Client: The target is a DUF6572 domain-containing protein from Xanthomonas: MVEEFDVIDAAGLSPDGRVGLMMFEHRDWSNPAQQLQDLHKKCQAYLSYAMDGEMARDNPQYAGRSVWIRLVAQVLPPSHVIPYLAQLKAALAKHQLEFQLAHYDPANESTGVNSLLVI

The starting nanobody, numbered sequentially along its chain, is: EVQLVESGGGLVQPGGSLRLSCAASGRTFSSYSSGWYRQAPGKGRELVAGINGSGTSTGYADSVKGRFTISRDNAKNTLYLQMNSLRPEDTAVYYCAFFPFSDVVVFRGPYAYWGQGTLVTVSS

Predicted starting complex, target first:
Amino acid sequence: MVEEFDVIDAAGLSPDGRVGLMMFEHRDWSNPAQQLQDLHKKCQAYLSYAMDGEMARDNPQYAGRSVWIRLVAQVLPPSHVIPYLAQLKAALAKHQLEFQLAHYDPANESTGVNSLLVI
Amino acid sequence: EVQLVESGGGLVQPGGSLRLSCAASGRTFSSYSSGWYRQAPGKGRELVAGINGSGTSTGYADSVKGRFTISRDNAKNTLYLQMNSLRPEDTAVYYCAFFPFSDVVVFRGPYAYWGQGTLVTVSS
Repeated sequence: MVEEFDVIDAAGLSPDGRVGLMMFEHRDWSNPAQQLQDLHKKCQAYLSYAMDGEMARDNPQYAGRSVWIRLVAQVLPPSHVIPYLAQLKAALAKHQLEFQLAHYDPANESTGVNSLLVI
Repeated sequence: EVQLVESGGGLVQPGGSLRLSCAASGRTFSSYSSGWYRQAPGKGRELVAGINGSGTSTGYADSVKGRFTISRDNAKNTLYLQMNSLRPEDTAVYYCAFFPFSDVVVFRGPYAYWGQGTLVTVSS
């Protein structure tokens, strides 16, 4: 989860040959200042994992691959959070890391896994 | 109400073959990535083989490459593992899983649906 900033929540290989690093936000944005601070720390840990050789040591088949990062939010971020996500996207792009936003509620089958949101 | 039922496990001699099936019901999983995982006694659960939602990308543990083949039939909501040239070290409980990602082969993650497991024993 995003508040566990020293943990990689999920990892996978995409068909385009990139590695996806995924993080999960289960909280409802009722404390957006804390959630965004946790997200910042989580993204710093993910960037370090991808860039500092730890990812390649953990899984050698990931070595040398481009990386994307996905925030999977259980609750849709409110409109006042979106500018911070856009800033984060821009900052990660400077390191050639694509930042993505997705919505997935495990209690709601209609929130399919292909629901990438534009930020 | 979601149910994942593994089948096809059993006792087989070294060099033999088995085909595992995972029949899913209560939800359509055609947009979910999925995989087979195994757990030997006293060990953690490890990825054996994974497949993306459309079935166009697969991944294998190095120990099973060239011997095992993952596939899926989305019309039947079913995941398969063809296991050839079985070895004693392949002895484990095999689990199927579906993950809320369609565009990746997932090696680990939360929010998975897990089966109950089917035992594979490779012994002479």

Consultant: All structures and outcomes here are computed, not measured.

Client: Is the R27K+Y113F variant a stronger binder than the starting template?

Consultant: No, it is predicted to be about equivalent, so the template stays. In CDR1, R27 forms a salt bridge with target E109, which lysine only grazes. In CDR3, F113 brushes target Y104, while binder Y32 gains a hydrogen bond to that residue, possibly compensating.

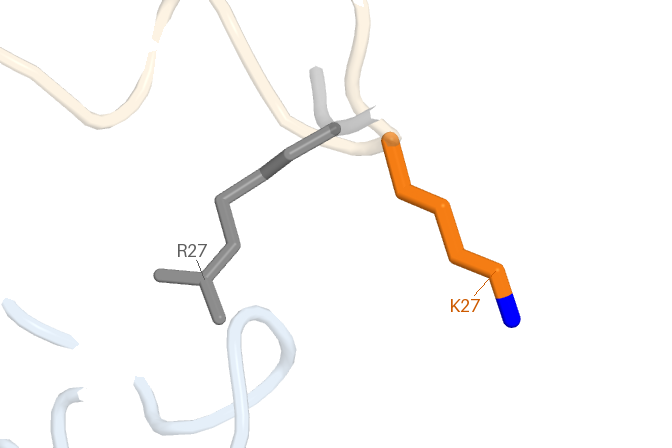
R27K is shown with the old side chain gray and the new one orange; target residues, blue in close-ups, are too distant to appear. Only one of the repeated predictions is pictured each time, with dashes for its possible hydrogen bonds; the text follows the consensus of the predictions, so the two can differ.

Client: Does R27I+F107Y improve complementarity at the interface?

Consultant: No, predicted binding worsens. Uncharged I27 loses the bridge to target E109. In CDR3, F107 pairs its backbone with target A11 and rests against Y62; the tyrosine instead meets target A10 and F24 in a different binding orientation.

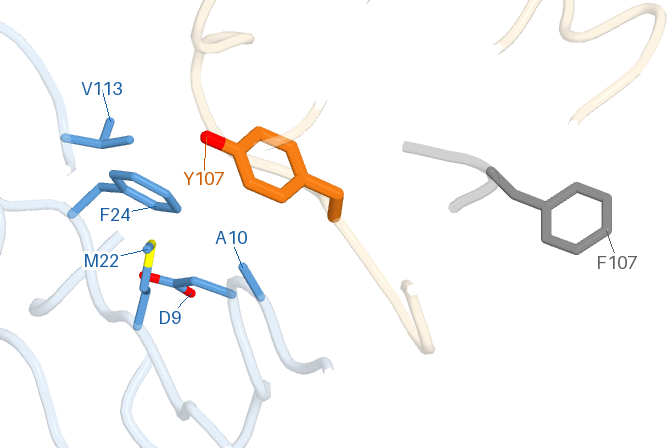
F107Y is shown with target D9, A10, M22 and F24.

Client: Briefly: S57R+F107V and binding?

Consultant: They greatly impair it in the prediction, which finds no reliable placement. In the template, S57 of CDR2 touches target P15 and F107 touches target Y62. Valine may be too short to replace the ring, but either mutation could be responsible.

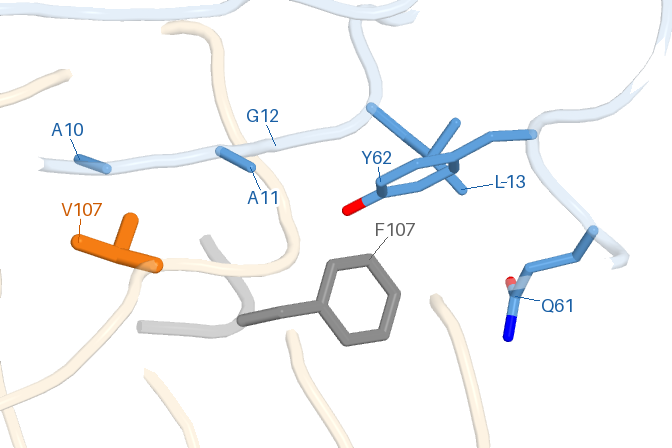
F107V is overlaid on the template's pose near target A11, G12 and Y62.

Client: How would you characterise the impact of S57A+P100F on the bound state?

Consultant: The modelled bound state is strongly destabilised, leaving the new contacts uncertain. Alanine removes a hydroxyl beside target P15. P100 in CDR3 normally lies against target Y104, and phenylalanine may crowd that spot or loosen the loop.

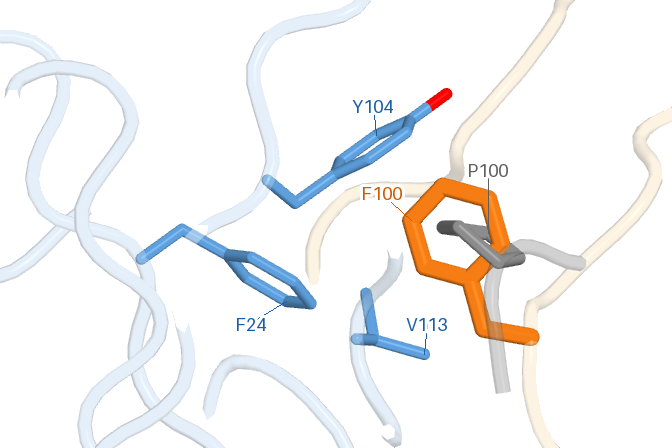
P100F is shown with target F24, Y104 and V113.

Client: Identify the impact of F101D+V105Y on binding strength.

Consultant: Predicted strength decreases. Binder F101 covers target M22 and F24, whereas aspartate leaves them for V113, plausibly because charge suits that greasy patch poorly. Y105 loses the backbone hydrogen bond that valine makes with target L13. The binder also shifts, giving up target E109 and P15.

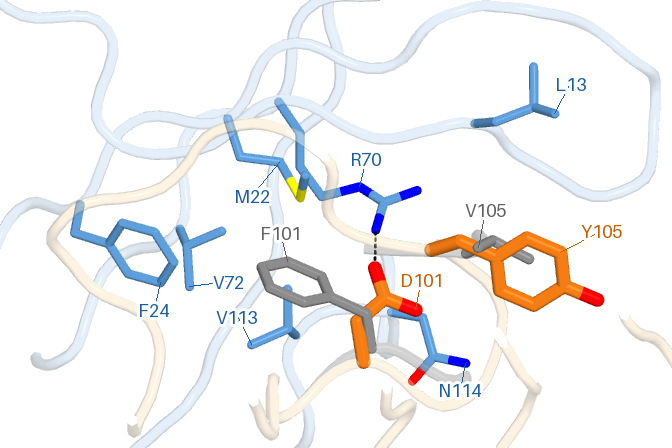
F101D+V105Y is shown with target L13, M22, F24 and V113.

Client: Does S57R+V104L make a stronger binder than the template?

Consultant: No, it is expected to be far weaker, with no dependable docking. Binder V104 nestles among target G12, L13, S14 and W68, where leucine may fit badly. However, S57R also appears in an earlier large loss, so the cause is unresolved.

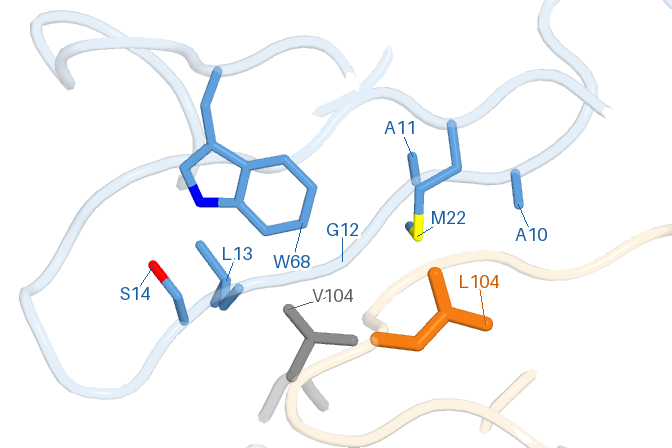
V104L is overlaid on the template's pose among target G12, L13, S14 and W68.

Client: Does P100L+S102Y improve the fit to the target?

Consultant: No, computed binding worsens sharply, and no trustworthy complex emerges. The mutations replace the proline against target Y104 and the serine hydrogen-bonded to target N114. Both variants lacking P100 fare badly, hinting that its rigidity matters.

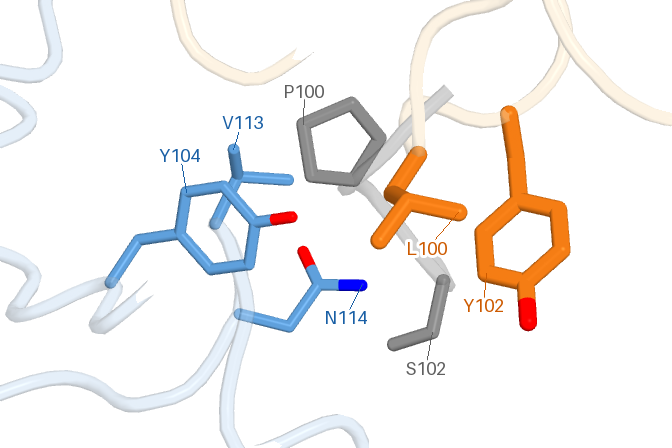
P100L+S102Y is shown with target Y104, V113 and N114.

Client: Briefly: Y32P+F101M and binding?

Consultant: They improve predicted binding, and this becomes the template. P32 gives up a faint CDR1 contact with target Y104. Flexible, nonpolar M101 keeps target M22 and F24 and adds V113. Elsewhere, binder F107 gains target G12 and V19, and binder R108 bridges to target D58, although binder P110 and Y111 lose some packing.

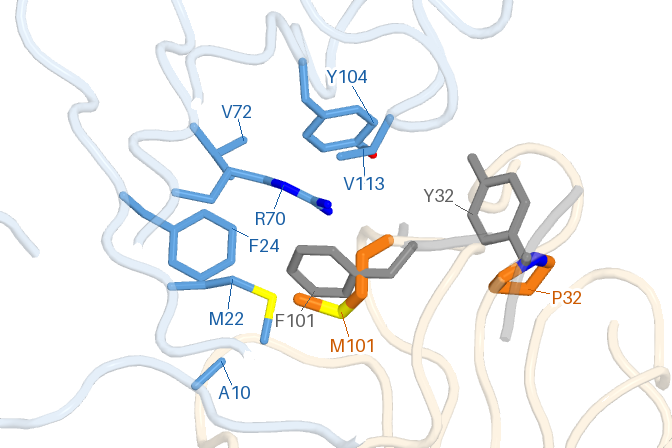
Y32P+F101M is shown with target M22, F24, Y104 and V113.

Client: How does M101V+S102F affect the bound state?

Consultant: The modelled complex is stabilised, and both mutations carry forward. V101 still covers target M22 and F24, while F102 trades serine's hydrogen bond to target N114 for packing against V113 and N114. Binder Y111 gains hydrogen bonds to target M1 and E4. These gains seem to outweigh losing R27's salt bridge and P100's contact with target Y104.

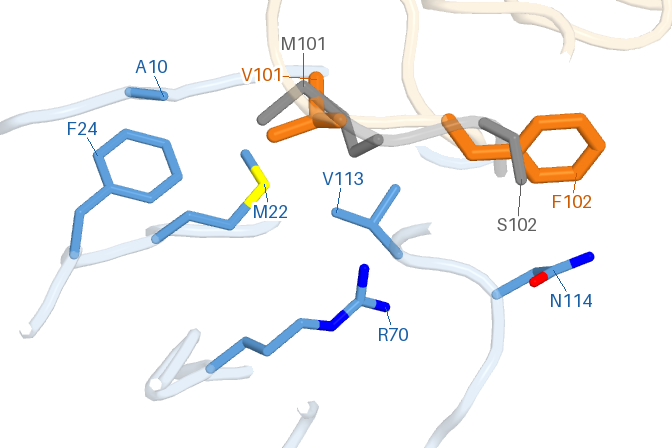
M101V+S102F is shown with target M22, F24, V113 and N114.

Client: Identify the impact of P32Y+S57L+R108W on binding strength.

Consultant: Predicted strength increases, giving a new template. Restored Y32 lies against target Y104 and hydrogen-bonds to it, and the larger L57 reaches target S14 and P15. W108 sacrifices arginine's links to target Y49 and D58, but keeps the A11 backbone pairing and adds a hydrogen bond to I8's backbone. Any of the three mutations could contribute.

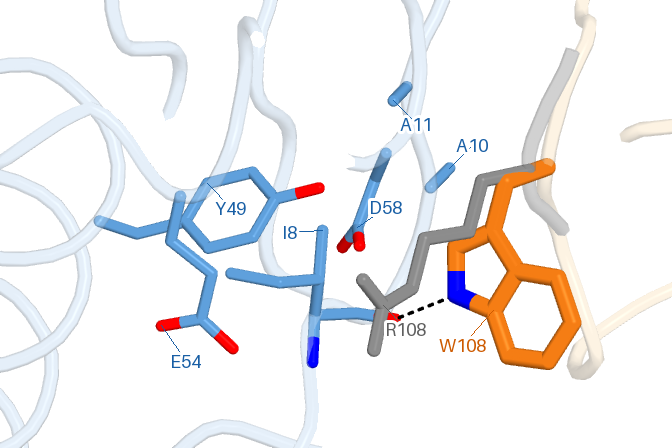
R108W is shown with target I8, A11, Y49 and D58.

Client: Is the V104M+W108L variant stronger than this template?

Consultant: No, it is predicted to be weaker. M104 keeps valine's contacts and adds target G20, but L108 loses the hydrogen bond to target I8, and binder D103 loses its salt bridge with target R70. A longer reach may not repay those polar losses.

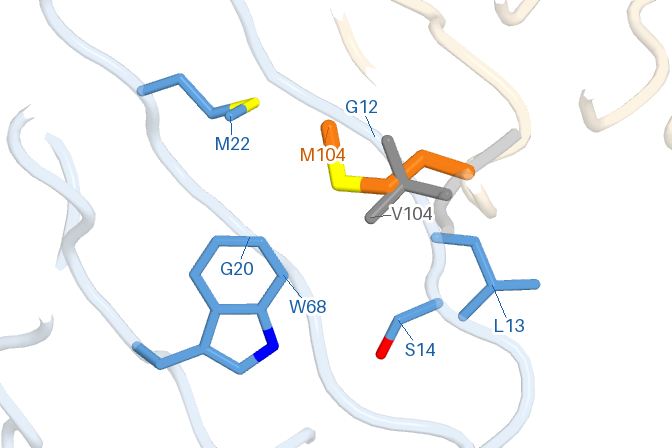
V104M is shown with target G12, G20, M22 and W68.

Client: Does G26L+P110N improve complementarity?

Consultant: Yes, computed binding improves, and both mutations join the template. P110 merely rests against target D9, whereas N110 forms a backbone-to-backbone hydrogen bond with it. Proline lacks a backbone NH, so replacing it plausibly extends CDR3's pairing along the target strand. Binder position 26 makes no lasting contact either way, though an indirect contribution is possible.

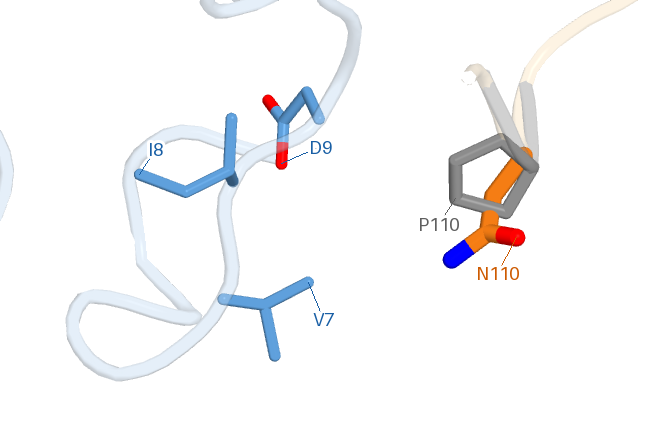
P110N is shown with target V7, I8 and D9.

Client: Briefly: R27S+D103F+F107Y and binding?

Consultant: They severely impair predicted binding, leaving no credible arrangement. The binder loses the charges that pair with target E109 and R70. It also gains a hydroxyl on the ring lying against target V19, N59 and Y62. Each change could be costly.

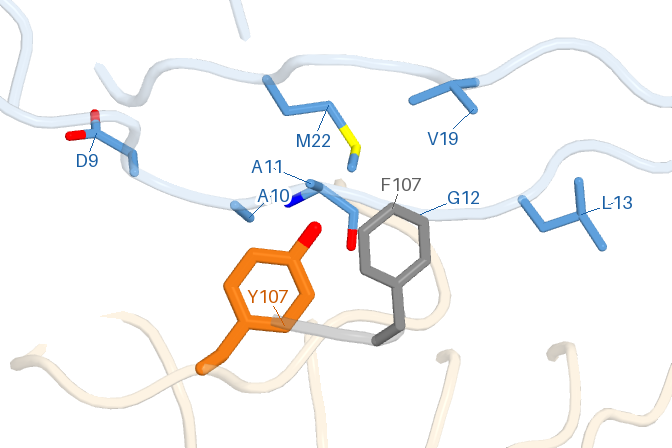
F107Y is overlaid on the template's pose near target A11, L13 and V19.

Client: How would you characterise the bound state with F107Y+Y113P?

Consultant: It is greatly destabilised in the model. Y107 keeps its backbone bond to target A11 but leaves V19, N59 and Y62 for L13. P113 loses tyrosine's hydrogen bond to target Y104 and may distort the base of CDR3.

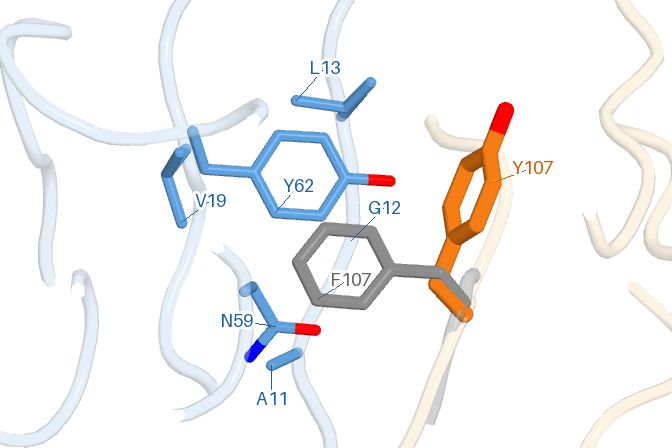
F107Y is shown with target A11, L13, V19 and Y62.

Client: Identify the impact of Y32F+Y113F on binding strength.

Consultant: Expected strength decreases. Both rings touch target Y104, but without hydroxyls neither hydrogen-bonds to it. That suggests the bonds are useful, at least jointly, although contacts with target S14 and L116 also disappear.

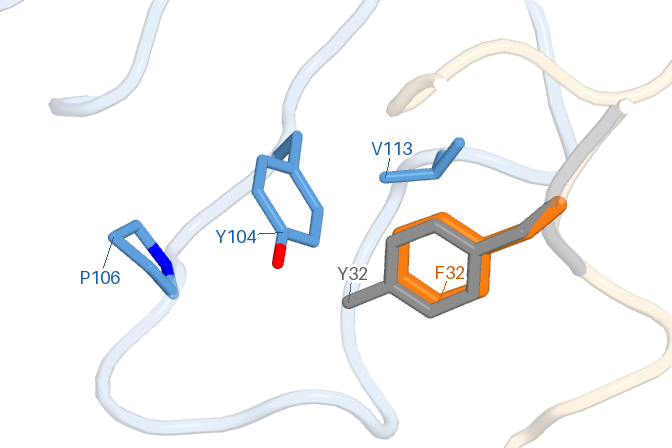
Y32F is shown with target Y104, P106 and V113.

Client: Is T28Q+Y32S a stronger binder than the template?

Consultant: No, it is computed to be much weaker. Q28 gains a hydrogen bond to target N114, where threonine only skims G112 and V113. S32 still bonds to target Y104, but the ring's packing is gone, as is binder Y113's bond to that residue. The new polar contact apparently cannot compensate.

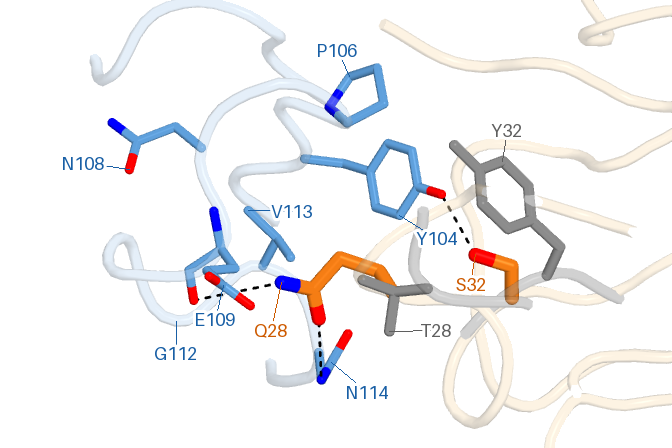
T28Q+Y32S is shown with target Y104, V113 and N114.

Client: Does F107W+Y111M improve the fit?

Consultant: No, predicted binding worsens greatly, and the binder's position becomes uncertain. Tryptophan may be too bulky for F107's site beside target V19 and Y62. Methionine lacks the hydroxyl and ring with which Y111 bonds to target M1 and E4 and lies against D9 and F24.

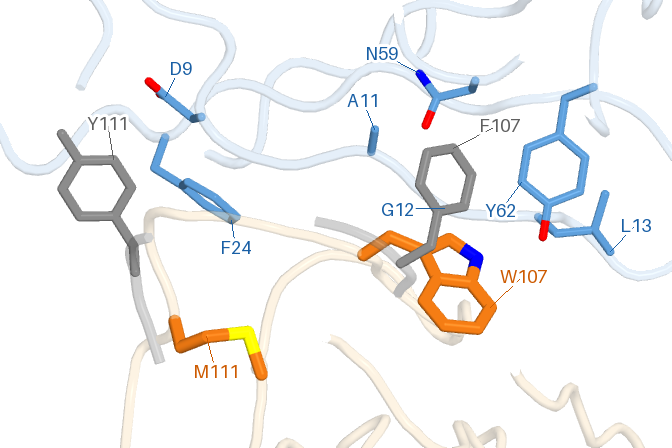
F107W+Y111M is overlaid on the template's pose near target D9, F24, N59 and Y62.

Client: Briefly: S31V+V101T and binding?

Consultant: There is no clear predicted effect, so the template stays. Binder residue 31 moves from target V113 to N114. T101 keeps target M22, loses F24, and hydrogen-bonds to R70 and, through its backbone, N114. Polar gains may roughly balance lost packing.

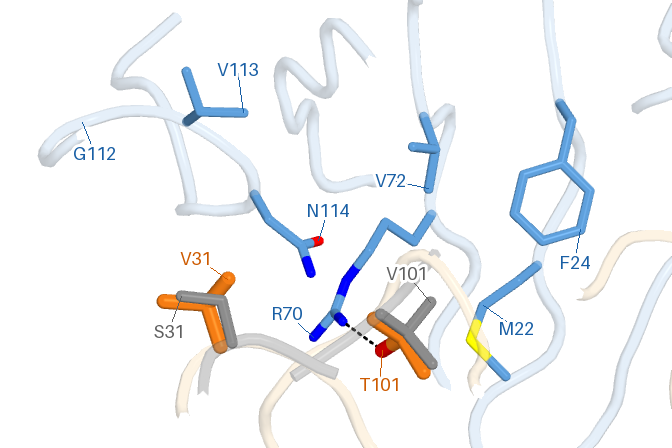
S31V+V101T is shown with target M22, F24, R70 and N114.

Client: Which design comes out best overall?

Consultant: The one carrying G26L+S57L+F101V+S102F+R108W+P110N, predicted to bind far better than the start, with a confidently modelled interface: EVQLVESGGGLVQPGGSLRLSCAASLRTFSSYSSGWYRQAPGKGRELVAGINGSGTLTGYADSVKGRFTISRDNAKNTLYLQMNSLRPEDTAVYYCAFFPVFDVVVFWGNYAYWGQGTLVTVSS

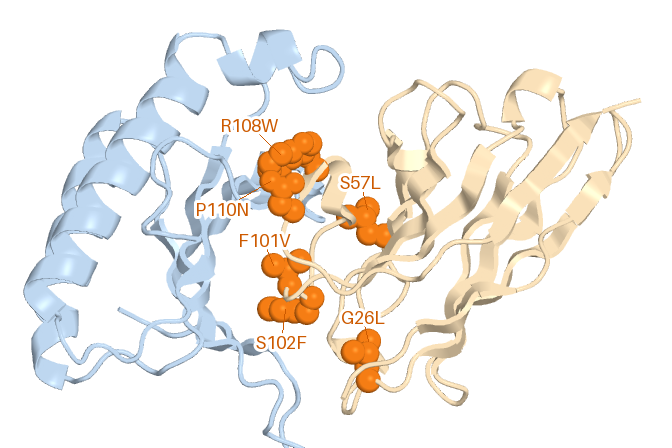
The final complex has the target in pale blue, the binder in pale orange and the mutated side chains as orange spheres.

Client: What does this target want from a binder?

Consultant: The predictions favour a CDR3 that runs along a target strand, pairing backbones at V105 with target L13, F107 and W108 with target A11, and N110 with target D9. Around it they favour nonpolar side chains: compact V104 by target W68, V101 on target M22 and F24, F102 on target N114 and L116, F107 by target V19 and Y62, and CDR2's L57 on target P15.

They also favour polar anchors: binder D103 and R27 opposite target R70 and E109, tyrosines 32 and 113 bonding to target Y104, and Y111 bonding to target M1 and E4.

Variants that replace binder P100 or F107, enlarge V104, put aspartate at 101 or strip the hydroxyls from both 32 and 113 all have weaker predicted binding. These are changes to avoid, though each comes with other mutations, so individual blame remains an inference.